The starting design is an antibody Fv that sits against a helical surface of an ORF6C domain-containing protein from Bacillales. Structures and outcomes alike are computed, so every verdict comes from prediction rather than experiment.

Target sequence: MGVEQETLHLGEQRRIQKAIAGKVYELESNPAVHPELFKKLYREIKSRFEVSTYKEVKREDLQEVIRYIEGWAPRKVS

Starting design: VH: EVQLQQSGAELVKPGASVKLSCTSSGFTFLYSIMQWVKQRPEEGLEWIGRILPLLGQIKYDPKFQGKATITVDTSSNTAYLQLNSLTSEDTALYYCTRADPFNPASGVYWGQGTLVTVSA VL: DIQMTQSPASLSASVGETVTITCRASGNTEKSRSWFQQKQGKSPQLLVYSPSKLADGVPSRFSGSGSGTQYSLKINSLQPEDFGTYYCQHFSKKSTTFGGGTKLEIK

A model of the two together, with the target as the first chain:
């Protein structure tokens, strides 16, 4: 039967969206800096999980993606 | 292009409440950070608070705890600021701002402001 | 809770001059800083953030600098459109505050 490599349901996509936003806001309170952090985190997720958009992450990888986001930090900057 | 349209001027009596609105166009409202800023005549800017519509998280400056309530209606892309127990100190121009997490560089947009006048 | 002191409160200058506005915090503020310009009758607009990056469309005659408790906005070769009021804003997990503003007037 078909492989269980299904795409994320809407609720699962929202979990990832919320995790990304929560992490960016935790790292930075200045809204002017948020776009560069969102861009960097989205790019690193796509690279790490070899997808074109976070919506293409396999359902089996959902917890790994969430843990990756929750532990994410940009390169050290001062 | 993002635009923020704020509700019209308000003339209100001391002790009353008022609810201001800020409707956003352009990109998806859900991912925005919406903020409110107070400017009394001939004075500087005071940050009131902000809301993260996607997360439902709200933060207020301590000076506005109990004075201000920030809410959103994501179906209409509108943020609200309610001000309670109005006094003459609340007479001010109130701005909403919107941060766009997906547009580069400036990422912060301001509404035109809503004048609230508290007069006996 | 971070107090922000912005100086000078007002400043008169001529077109072509260079001016510097400073923003001082009451504690260690190695957190983000932004500078805004508000022209009379208009909404504020972002000029500089974090602390030396220019917002889109802002001329290179504007520059931000600083670290620790003190940050500066420098405007080289003032133009007629630069007159107005300038605000710094501090951002941290603990507080978000504006400086008191600097009114920049034409001499």
């Amino acid at each position: 039967m078909g492989v269980e490599q299904e795409t994320l349901h809407l609720g699962e996509q929202r979990r990832i969206q919320k995790a990304i936003a929560g992490k960016v806001y935790e790292l930075e309170s200045n809204p002017a800096v948020h776009p560069e952090l969102f861009k960097k985190l989205y790019r690193e997720i796509k690279s790490r999980f070899e997808v074109s958009t976070y919506k293409e992450v396999k359902r089996e990888d959902l917890q790994e993606v969430i843990r990756y986001i929750e532990g994410w930090a940009p390169r050290k900057v001062s | 292009e993002v635009q923020l349209q704020q509700s019209g001027a308000e003339l209100v009596k001391p002790g009353a409440s008022v609810k201001l609105s800020c409707t956003s166009s352009g990109f998806t409202f859900l991912y925005s950070i919406m903020q409110w800023v107070k400017q009394r005549p001939e004075e500087g800017l005071e940050w009131i608070g902000r809301i993260l519509p996607l997360l439902g998280q709200i933060k207020y400056d301590p000076k506005f705890q109990g004075k201000a309530t920030i809410t959103v209606d994501t179906s209409s892309n509108t943020a609200y600021l309610q001000l309670n127990s109005l006094t003459s100190e609340d007479t001010a121009l109130y701005y909403c701002t919107r941060a766009d997490p997906f547009n580069p560089a400036s990422g912060v947009y301001w509404g035109q402001g809503t004048l609230v006048t508290v007069s006996a | 809770d971070i107090q922000m002191t912005q100086s000078p409160a007002s400043l008169s200058a001529s077109v072509g001059e260079t001016v510097t506005i400073t923003c001082r915090a009451s504690g260690n503020t190695e957190k983000s800083r932004s500078w805004f310009q508000q022209k009379q009758g208009k909404s504020p607009q972002l000029l500089v953030y974090s602390p030396s990056k220019l917002a889109d469309g802002v001329p290179s005659r504007f520059s931000g600098s600083g670290s620790g408790t003190q940050y500066s906005l420098k405007i080289n070769s003032l133009q007629p459109e630069d007159f107005g009021t300038y605000y710094c804003q501090h951002f941290s997990k603990k507080s978000t505050t504006f400086g008191g503003g600097t009114k920049l007037e034409i001499k």

Numbering is sequential along each chain, and residues not marked heavy or light belong to the target. Heavy Tyr31, Leu52, Leu54 and Leu55 cover the helix bearing Gln17, Lys18, Ala21 and Tyr25, while heavy CDR-H3 reaches Pro31, Ala32, Phe38 and Tyr42. The light chain meets the loop around Ser29 and Asn30. Each mutant is built on and compared with the current lead, initially this design.

The light Tyr49Val + Phe91Asn mutant is predicted to lose affinity. In the lead, light Tyr49, a framework residue, rests against Ala32 and Val33, and light Phe91 in CDR-L3 covers Ser29, Asn30 and Pro31. The mutant cannot be placed reliably on the target. Exchanging two aromatic rings for smaller side chains plausibly removes too much contact surface.

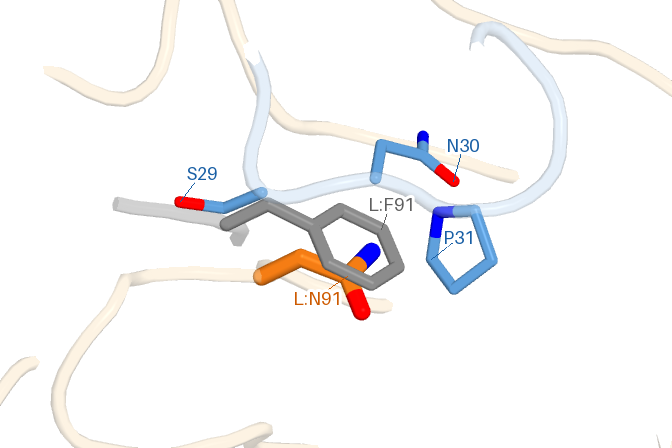
Light Phe91Asn near Ser29, Asn30 and Pro31, with the old side chain gray, the new one orange and target residues blue. Here and below, any dashes link polar atoms that lie close in one sampled model; the discussion ignores those that don't recur across predictions.

The computed binding call for heavy Val108Pro + light Arg33Ile is a loss. Heavy Val108 in CDR-H3 lies against Ala32, whereas light Arg33 in CDR-L1 only grazes Asn30. No dependable complex emerges for the mutant. Proline restricts the backbone and might distort its loop, but either replacement could be responsible.

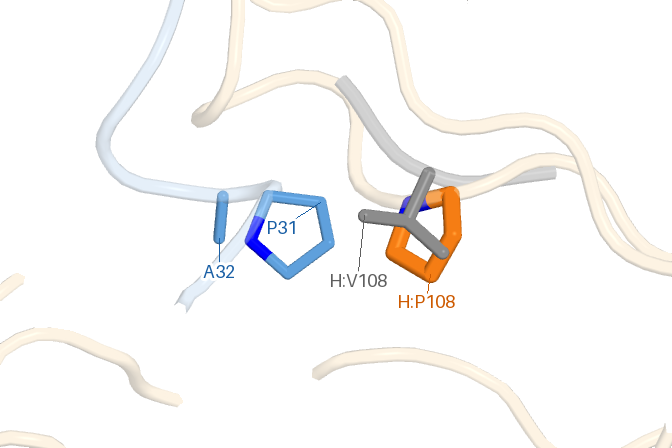
Heavy Val108Pro near Pro31 and Ala32, overlaid on the lead's pose.

With heavy Tyr31Glu + Phe102Tyr, predicted binding improves. At heavy position 31 in CDR-H1, glutamate keeps the tyrosine's hydrogen bond and packing with Gln17 and adds a backbone hydrogen bond to Tyr25. In CDR-H3, heavy Phe102 packs against Phe38 and Tyr42; the tyrosine gives up Phe38 but both packs against and hydrogen-bonds to Tyr42. The added polar contacts may explain the gain, and the pair becomes the current lead.

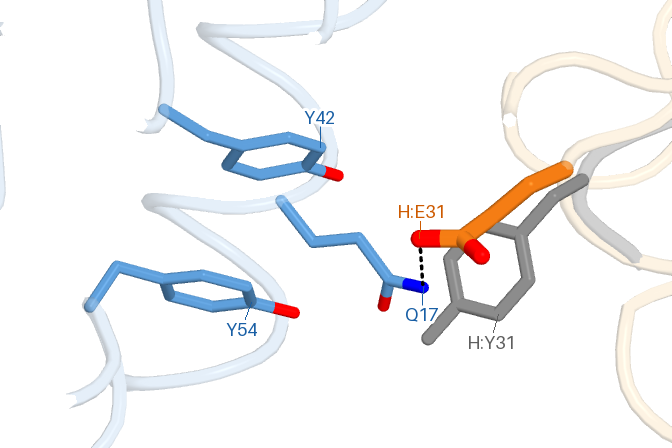
Heavy Tyr31Glu with Gln17, Tyr42 and Tyr54.

The modelled effect of heavy Ser32Arg + Leu54Phe on binding is strongly detrimental. Heavy Ser32 in CDR-H1 just brushes Tyr25, and heavy Leu54 in CDR-H2 lies on Gln17 and Lys18. Both replacements add bulk, and the arginine brings positive charge toward a helix already carrying Arg14 and Lys18. Crowding or repulsion is possible, though the mutant's placement is too uncertain to tell.

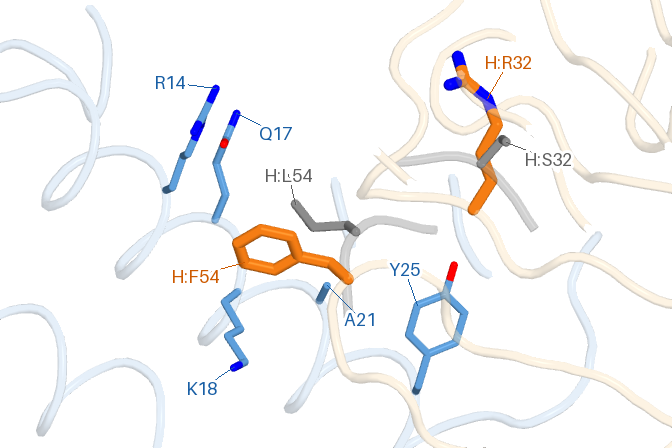
Heavy Leu54Phe and Ser32Arg beside Arg14, Gln17, Lys18, Ala21 and Tyr25.

Applied to the current lead, heavy Ser106Gln + light Arg33Gln is predicted to be very harmful to binding. Heavy Ser106 in CDR-H3 makes only glancing contact with Ala32, as light Arg33 does with Asn30, and the mutant has no trustworthy pose. Such faint contacts do not explain so large a loss. Light Arg33 may support its loop, but it is never changed alone.

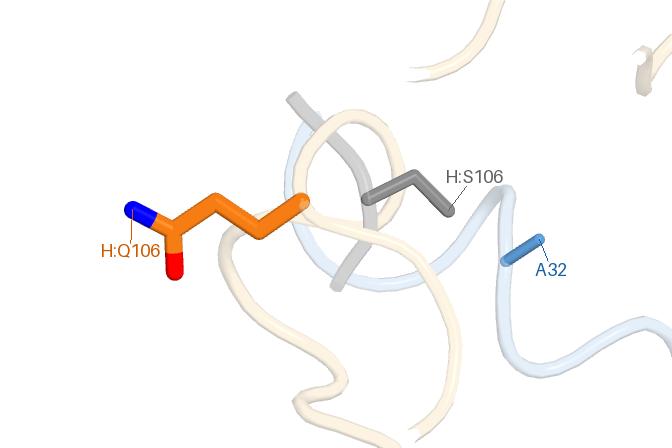
Heavy Ser106Gln near Ala32, overlaid on the lead's pose.

After heavy Asp100Asn + Pro101Val, binding is expected to improve. The binder shifts on the target. Heavy Pro101 in CDR-H3 lies against Phe38, whereas the valine packs on Tyr25 and forms a backbone hydrogen bond to it. Heavy Asp100 skims Pro35, and the asparagine has no consistent partner. Removing proline frees a backbone NH and loosens the loop, which may permit the new fit.

In that fit, heavy Leu30 reaches Arg14, heavy Leu55 adds Gly22, and heavy Tyr102 hydrogen-bonds to Gln17. Heavy Glu31 loses its packing on Gln17 and its bond to Tyr25, and heavy Ile33 leaves Pro31. Both replacements are carried forward.

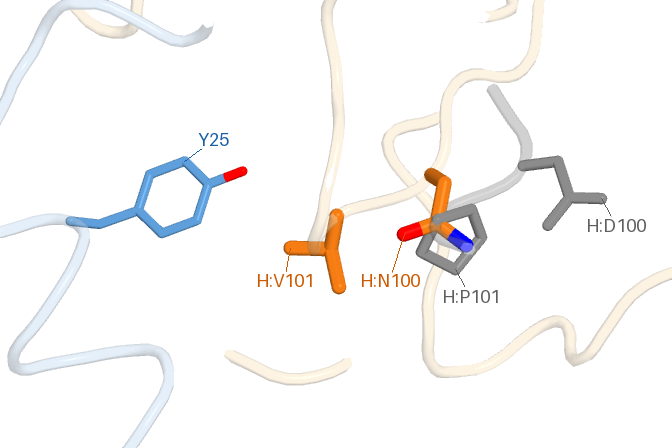
Heavy Pro101Val and Asp100Asn near Tyr25, with the old binder overlaid on the new pose.

The heavy Val101Lys + light Ser92Ala mutant loses much of its predicted affinity. Heavy Val101 supplies the new contacts with Tyr25, while light Ser92 in CDR-L3 now only brushes Ser29 and Pro31. No reliable arrangement is found for the mutant. A long, charged lysine may be a poor substitute for compact valine against the aromatic ring.

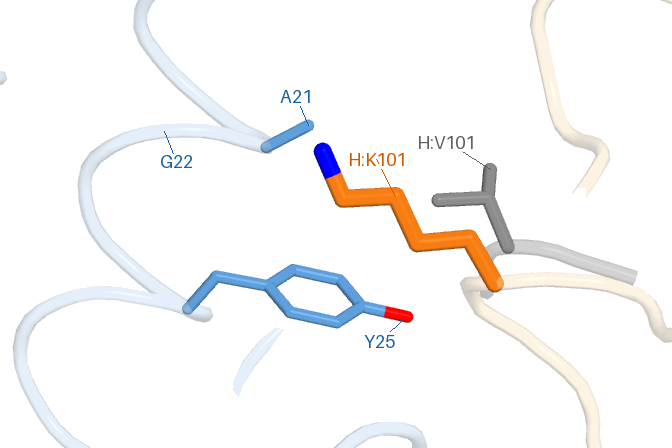
Heavy Val101Lys near Ala21, Gly22 and Tyr25, overlaid on the lead's pose.

For heavy Ile33Phe + Leu55Glu, the computed call is a large loss. Heavy Ile33 in CDR-H1 is at the fringe of Tyr25, but heavy Leu55 in CDR-H2 spreads across Lys18, Ala21, Gly22 and Tyr25. The mutant's position cannot be settled. That largely nonpolar patch probably suits leucine better than a carboxylate, which is costly to bury, although the larger ring at heavy position 33 could also interfere.

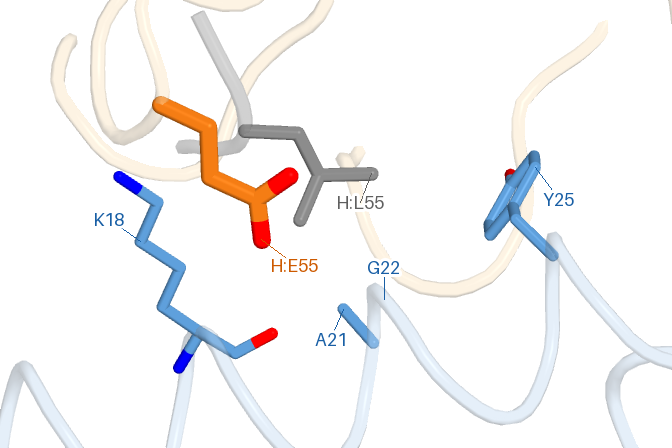
Heavy Leu55Glu near Lys18, Ala21, Gly22 and Tyr25, overlaid on the lead's pose.

Light Thr29Ile + Lys93Thr improves predicted binding. Neither residue at light position 29 in CDR-L1 holds a lasting target contact. In CDR-L3, light Thr93 keeps the lysine's packing on Tyr25 and Ser29 and its backbone-to-backbone hydrogen bond with Ser29, but drops a hydrogen bond to the Tyr25 backbone. The contacts do not account for the gain, though they suggest the long lysine is dispensable. This mutant is now the current lead.

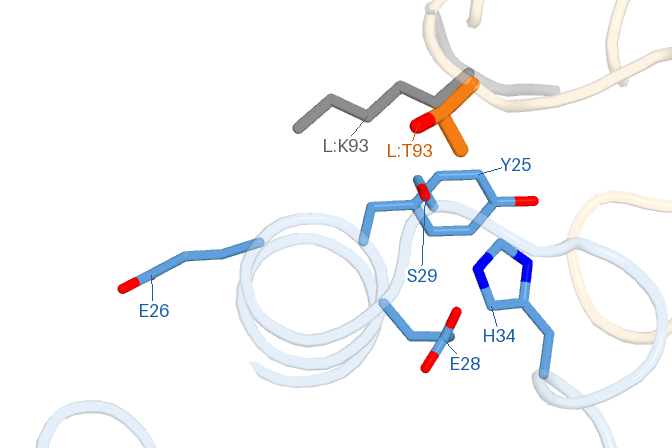
Light Lys93Thr among Tyr25, Glu26, Glu28, Ser29 and His34.

The predicted effect of heavy Leu30Ile + Tyr102Gly is severely unfavorable. In the lead, heavy Leu30 in CDR-H1 rests on Arg14, and heavy Tyr102 links Gln17, through a hydrogen bond, with Phe38, through packing. The mutant yields no credible pose. Glycine has no side chain to span the two helices and makes the loop more flexible, so it is the likelier culprit.

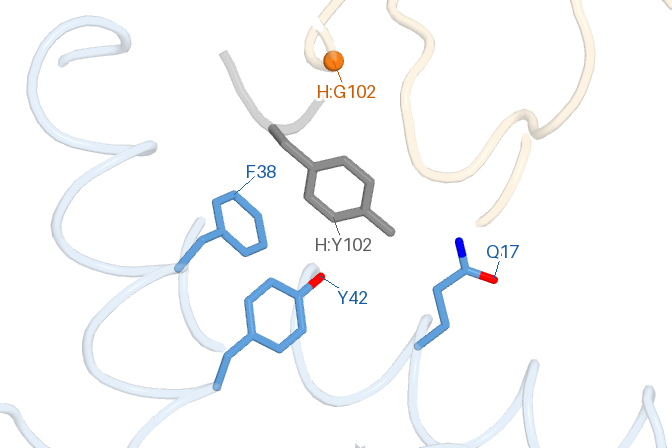
Heavy Tyr102Gly near Gln17, Phe38 and Tyr42, overlaid on the lead's pose.

Heavy Leu55Phe + Tyr102Leu + light Phe91Ile is predicted to weaken binding greatly. These replacements disturb the leucine over Ala21 and Gly22, the tyrosine between Gln17 and Phe38, and the ring on Pro31. Where the mutant would sit is unclear. All three positions stay hydrophobic, suggesting that shape, or the tyrosine's hydroxyl, matters too.

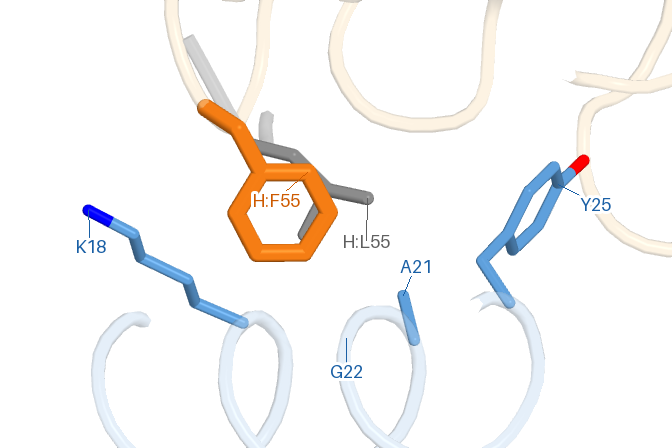
Heavy Leu55Phe near Lys18, Ala21, Gly22 and Tyr25, overlaid on the lead's pose.

After heavy Leu54Glu + light Phe91Leu, expected binding falls sharply. Heavy Glu54 still packs on Gln17 and Lys18, and light Leu91 still meets Pro31. However, the glutamate gains no salt bridge with Lys18, and heavy Glu31 and Tyr102 both lose their hydrogen bonds to Gln17. The damage may therefore come through neighboring contacts, even though the replaced positions keep their partners.

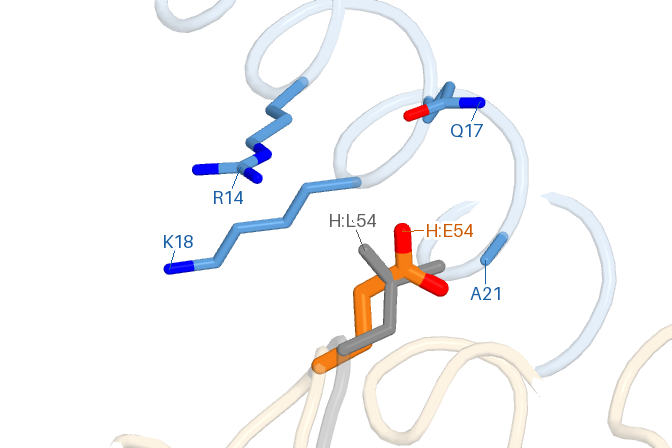
Heavy Leu54Glu beside Arg14, Gln17, Lys18 and Ala21.

The heavy Glu31Trp + light Lys31Thr mutant loses affinity in the prediction. Tryptophan packs on Gln17 in place of the glutamate's hydrogen bond, and the shorter threonine in CDR-L1 scarcely reaches Asn30, which the lysine lies against. Heavy Tyr102 also loses its bond to Gln17, and heavy Pro104 comes off His34. Packing alone seems a poor substitute for polar partners at Gln17.

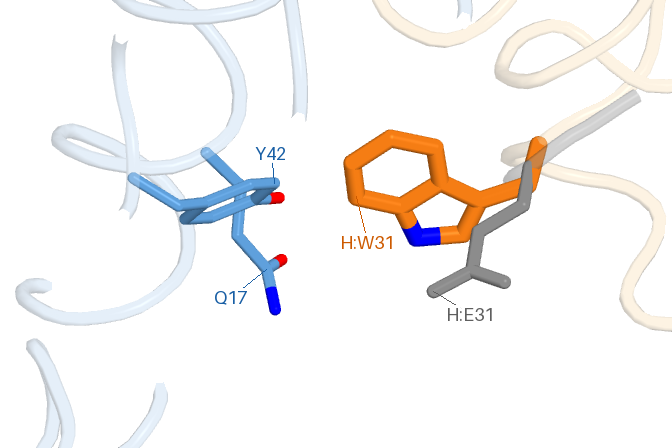
Heavy Glu31Trp with Gln17 and Tyr42.

The modelled call for heavy Asn103Asp + Pro104Asn + light Phe91Asp is a large loss. In the lead, heavy Asn103 in CDR-H3 packs on Pro35, heavy Pro104 on Pro31 and His34, and light Phe91 on Pro31. All three replacements make only marginal contact, although light Ser32 gains a backbone hydrogen bond to Asn30. Proline rings offer nothing to pair with a charge, which probably makes this patch unsuited to aspartates.

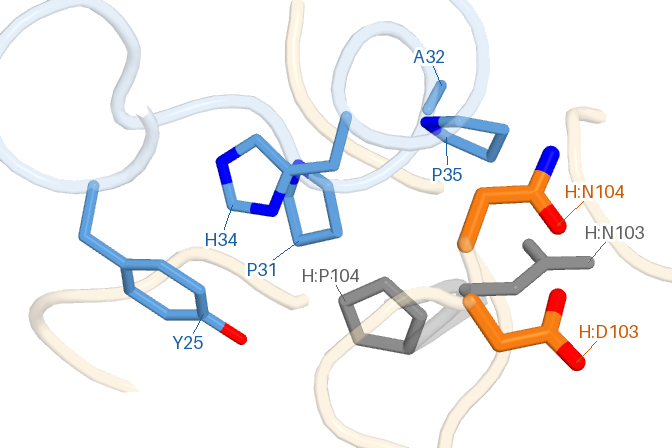
Heavy Pro104Asn and Asn103Asp around Tyr25, Pro31, Ala32, His34 and Pro35.

With heavy Ala105Leu + light Ser32Ala + Phe91Met, computed binding improves. Heavy Ala105 in CDR-H3 hardly reaches Pro31, whereas leucine packs on both Pro31 and Ala32. Light Ala32 in CDR-L1 and light Met91 retain their predecessors' packing on Pro31, while heavy Pro104 loses His34. Fuller nonpolar coverage of the Pro31 patch is a reasonable explanation, though no single replacement can be credited. All three enter the current lead.

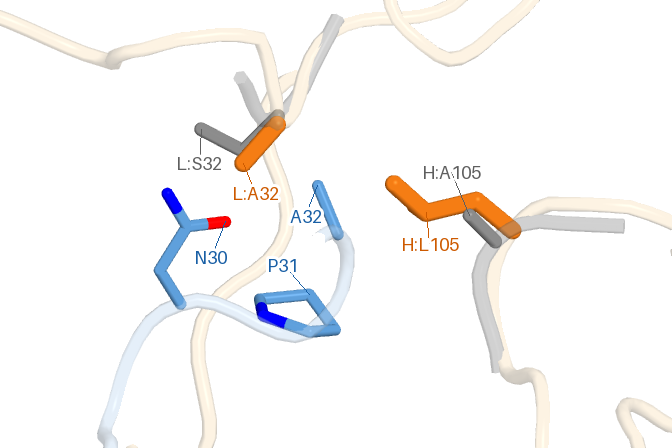
Light Ser32Ala and heavy Ala105Leu around Asn30, Pro31 and Ala32.

The predicted effect of heavy Leu55Glu + light Met91Trp is detrimental. Tryptophan maintains the contact with Pro31, but glutamate only skims Lys18, Ala21 and Gly22 and loses the leucine's contact with Tyr25. Heavy Ile33 gains packing on Tyr25, and heavy Tyr102 gains packing and a hydrogen bond with Tyr42. These additions apparently fail to compensate, again suggesting that this patch prefers leucine.

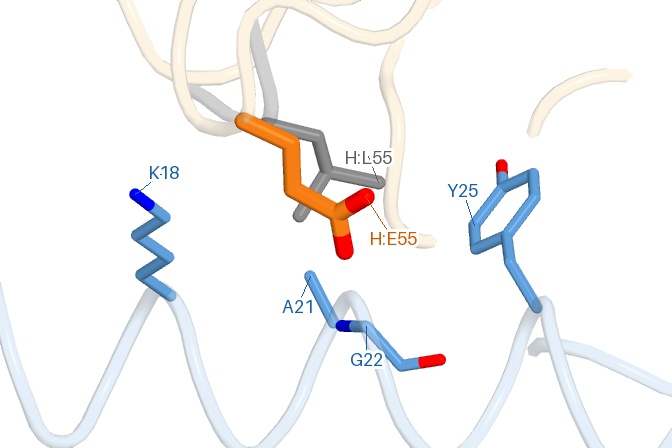
Heavy Leu55Glu beside Lys18, Ala21, Gly22 and Tyr25.

The best design overall carries heavy Tyr31Glu + Asp100Asn + Pro101Val + Phe102Tyr + Ala105Leu and light Thr29Ile + Ser32Ala + Phe91Met + Lys93Thr. It is predicted to bind far better than the starting design, and its interface is modelled with confidence.

Final design: VH: EVQLQQSGAELVKPGASVKLSCTSSGFTFLESIMQWVKQRPEEGLEWIGRILPLLGQIKYDPKFQGKATITVDTSSNTAYLQLNSLTSEDTALYYCTRANVYNPLSGVYWGQGTLVTVSA VL: DIQMTQSPASLSASVGETVTITCRASGNIEKARSWFQQKQGKSPQLLVYSPSKLADGVPSRFSGSGSGTQYSLKINSLQPEDFGTYYCQHMSTKSTTFGGGTKLEIK

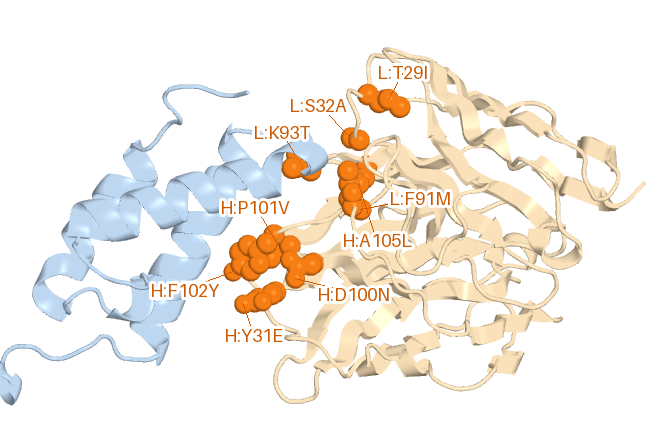
The whole final complex, with the target pale blue, the binder pale orange and side chains that differ from the start as orange spheres.

For this target, the predictions favor aliphatic cover along the helix from Arg14 to Tyr25, supplied by leucines at heavy positions 30, 52, 54 and 55 and by heavy Val101, which also makes a backbone hydrogen bond to Tyr25. They favor hydrogen-bonding partners for Gln17, namely heavy Glu31 and heavy Tyr102, whose ring also rests on Phe38. Around Pro31 and Ala32 they favor nonpolar side chains, here heavy Pro104 and Leu105 and light Ala32 and Met91, with neutral heavy Asn103 against Pro35. Light Thr93 packs on Tyr25 and Ser29 and pairs with the Ser29 backbone.

The predictions argue against glutamate or phenylalanine at heavy positions 54 and 55, lysine at heavy 101, aspartates facing the target's prolines, and replacements that sacrifice the hydrogen bonds to Gln17. Because every mutant combines replacements, these preferences are inferences from groups of changes.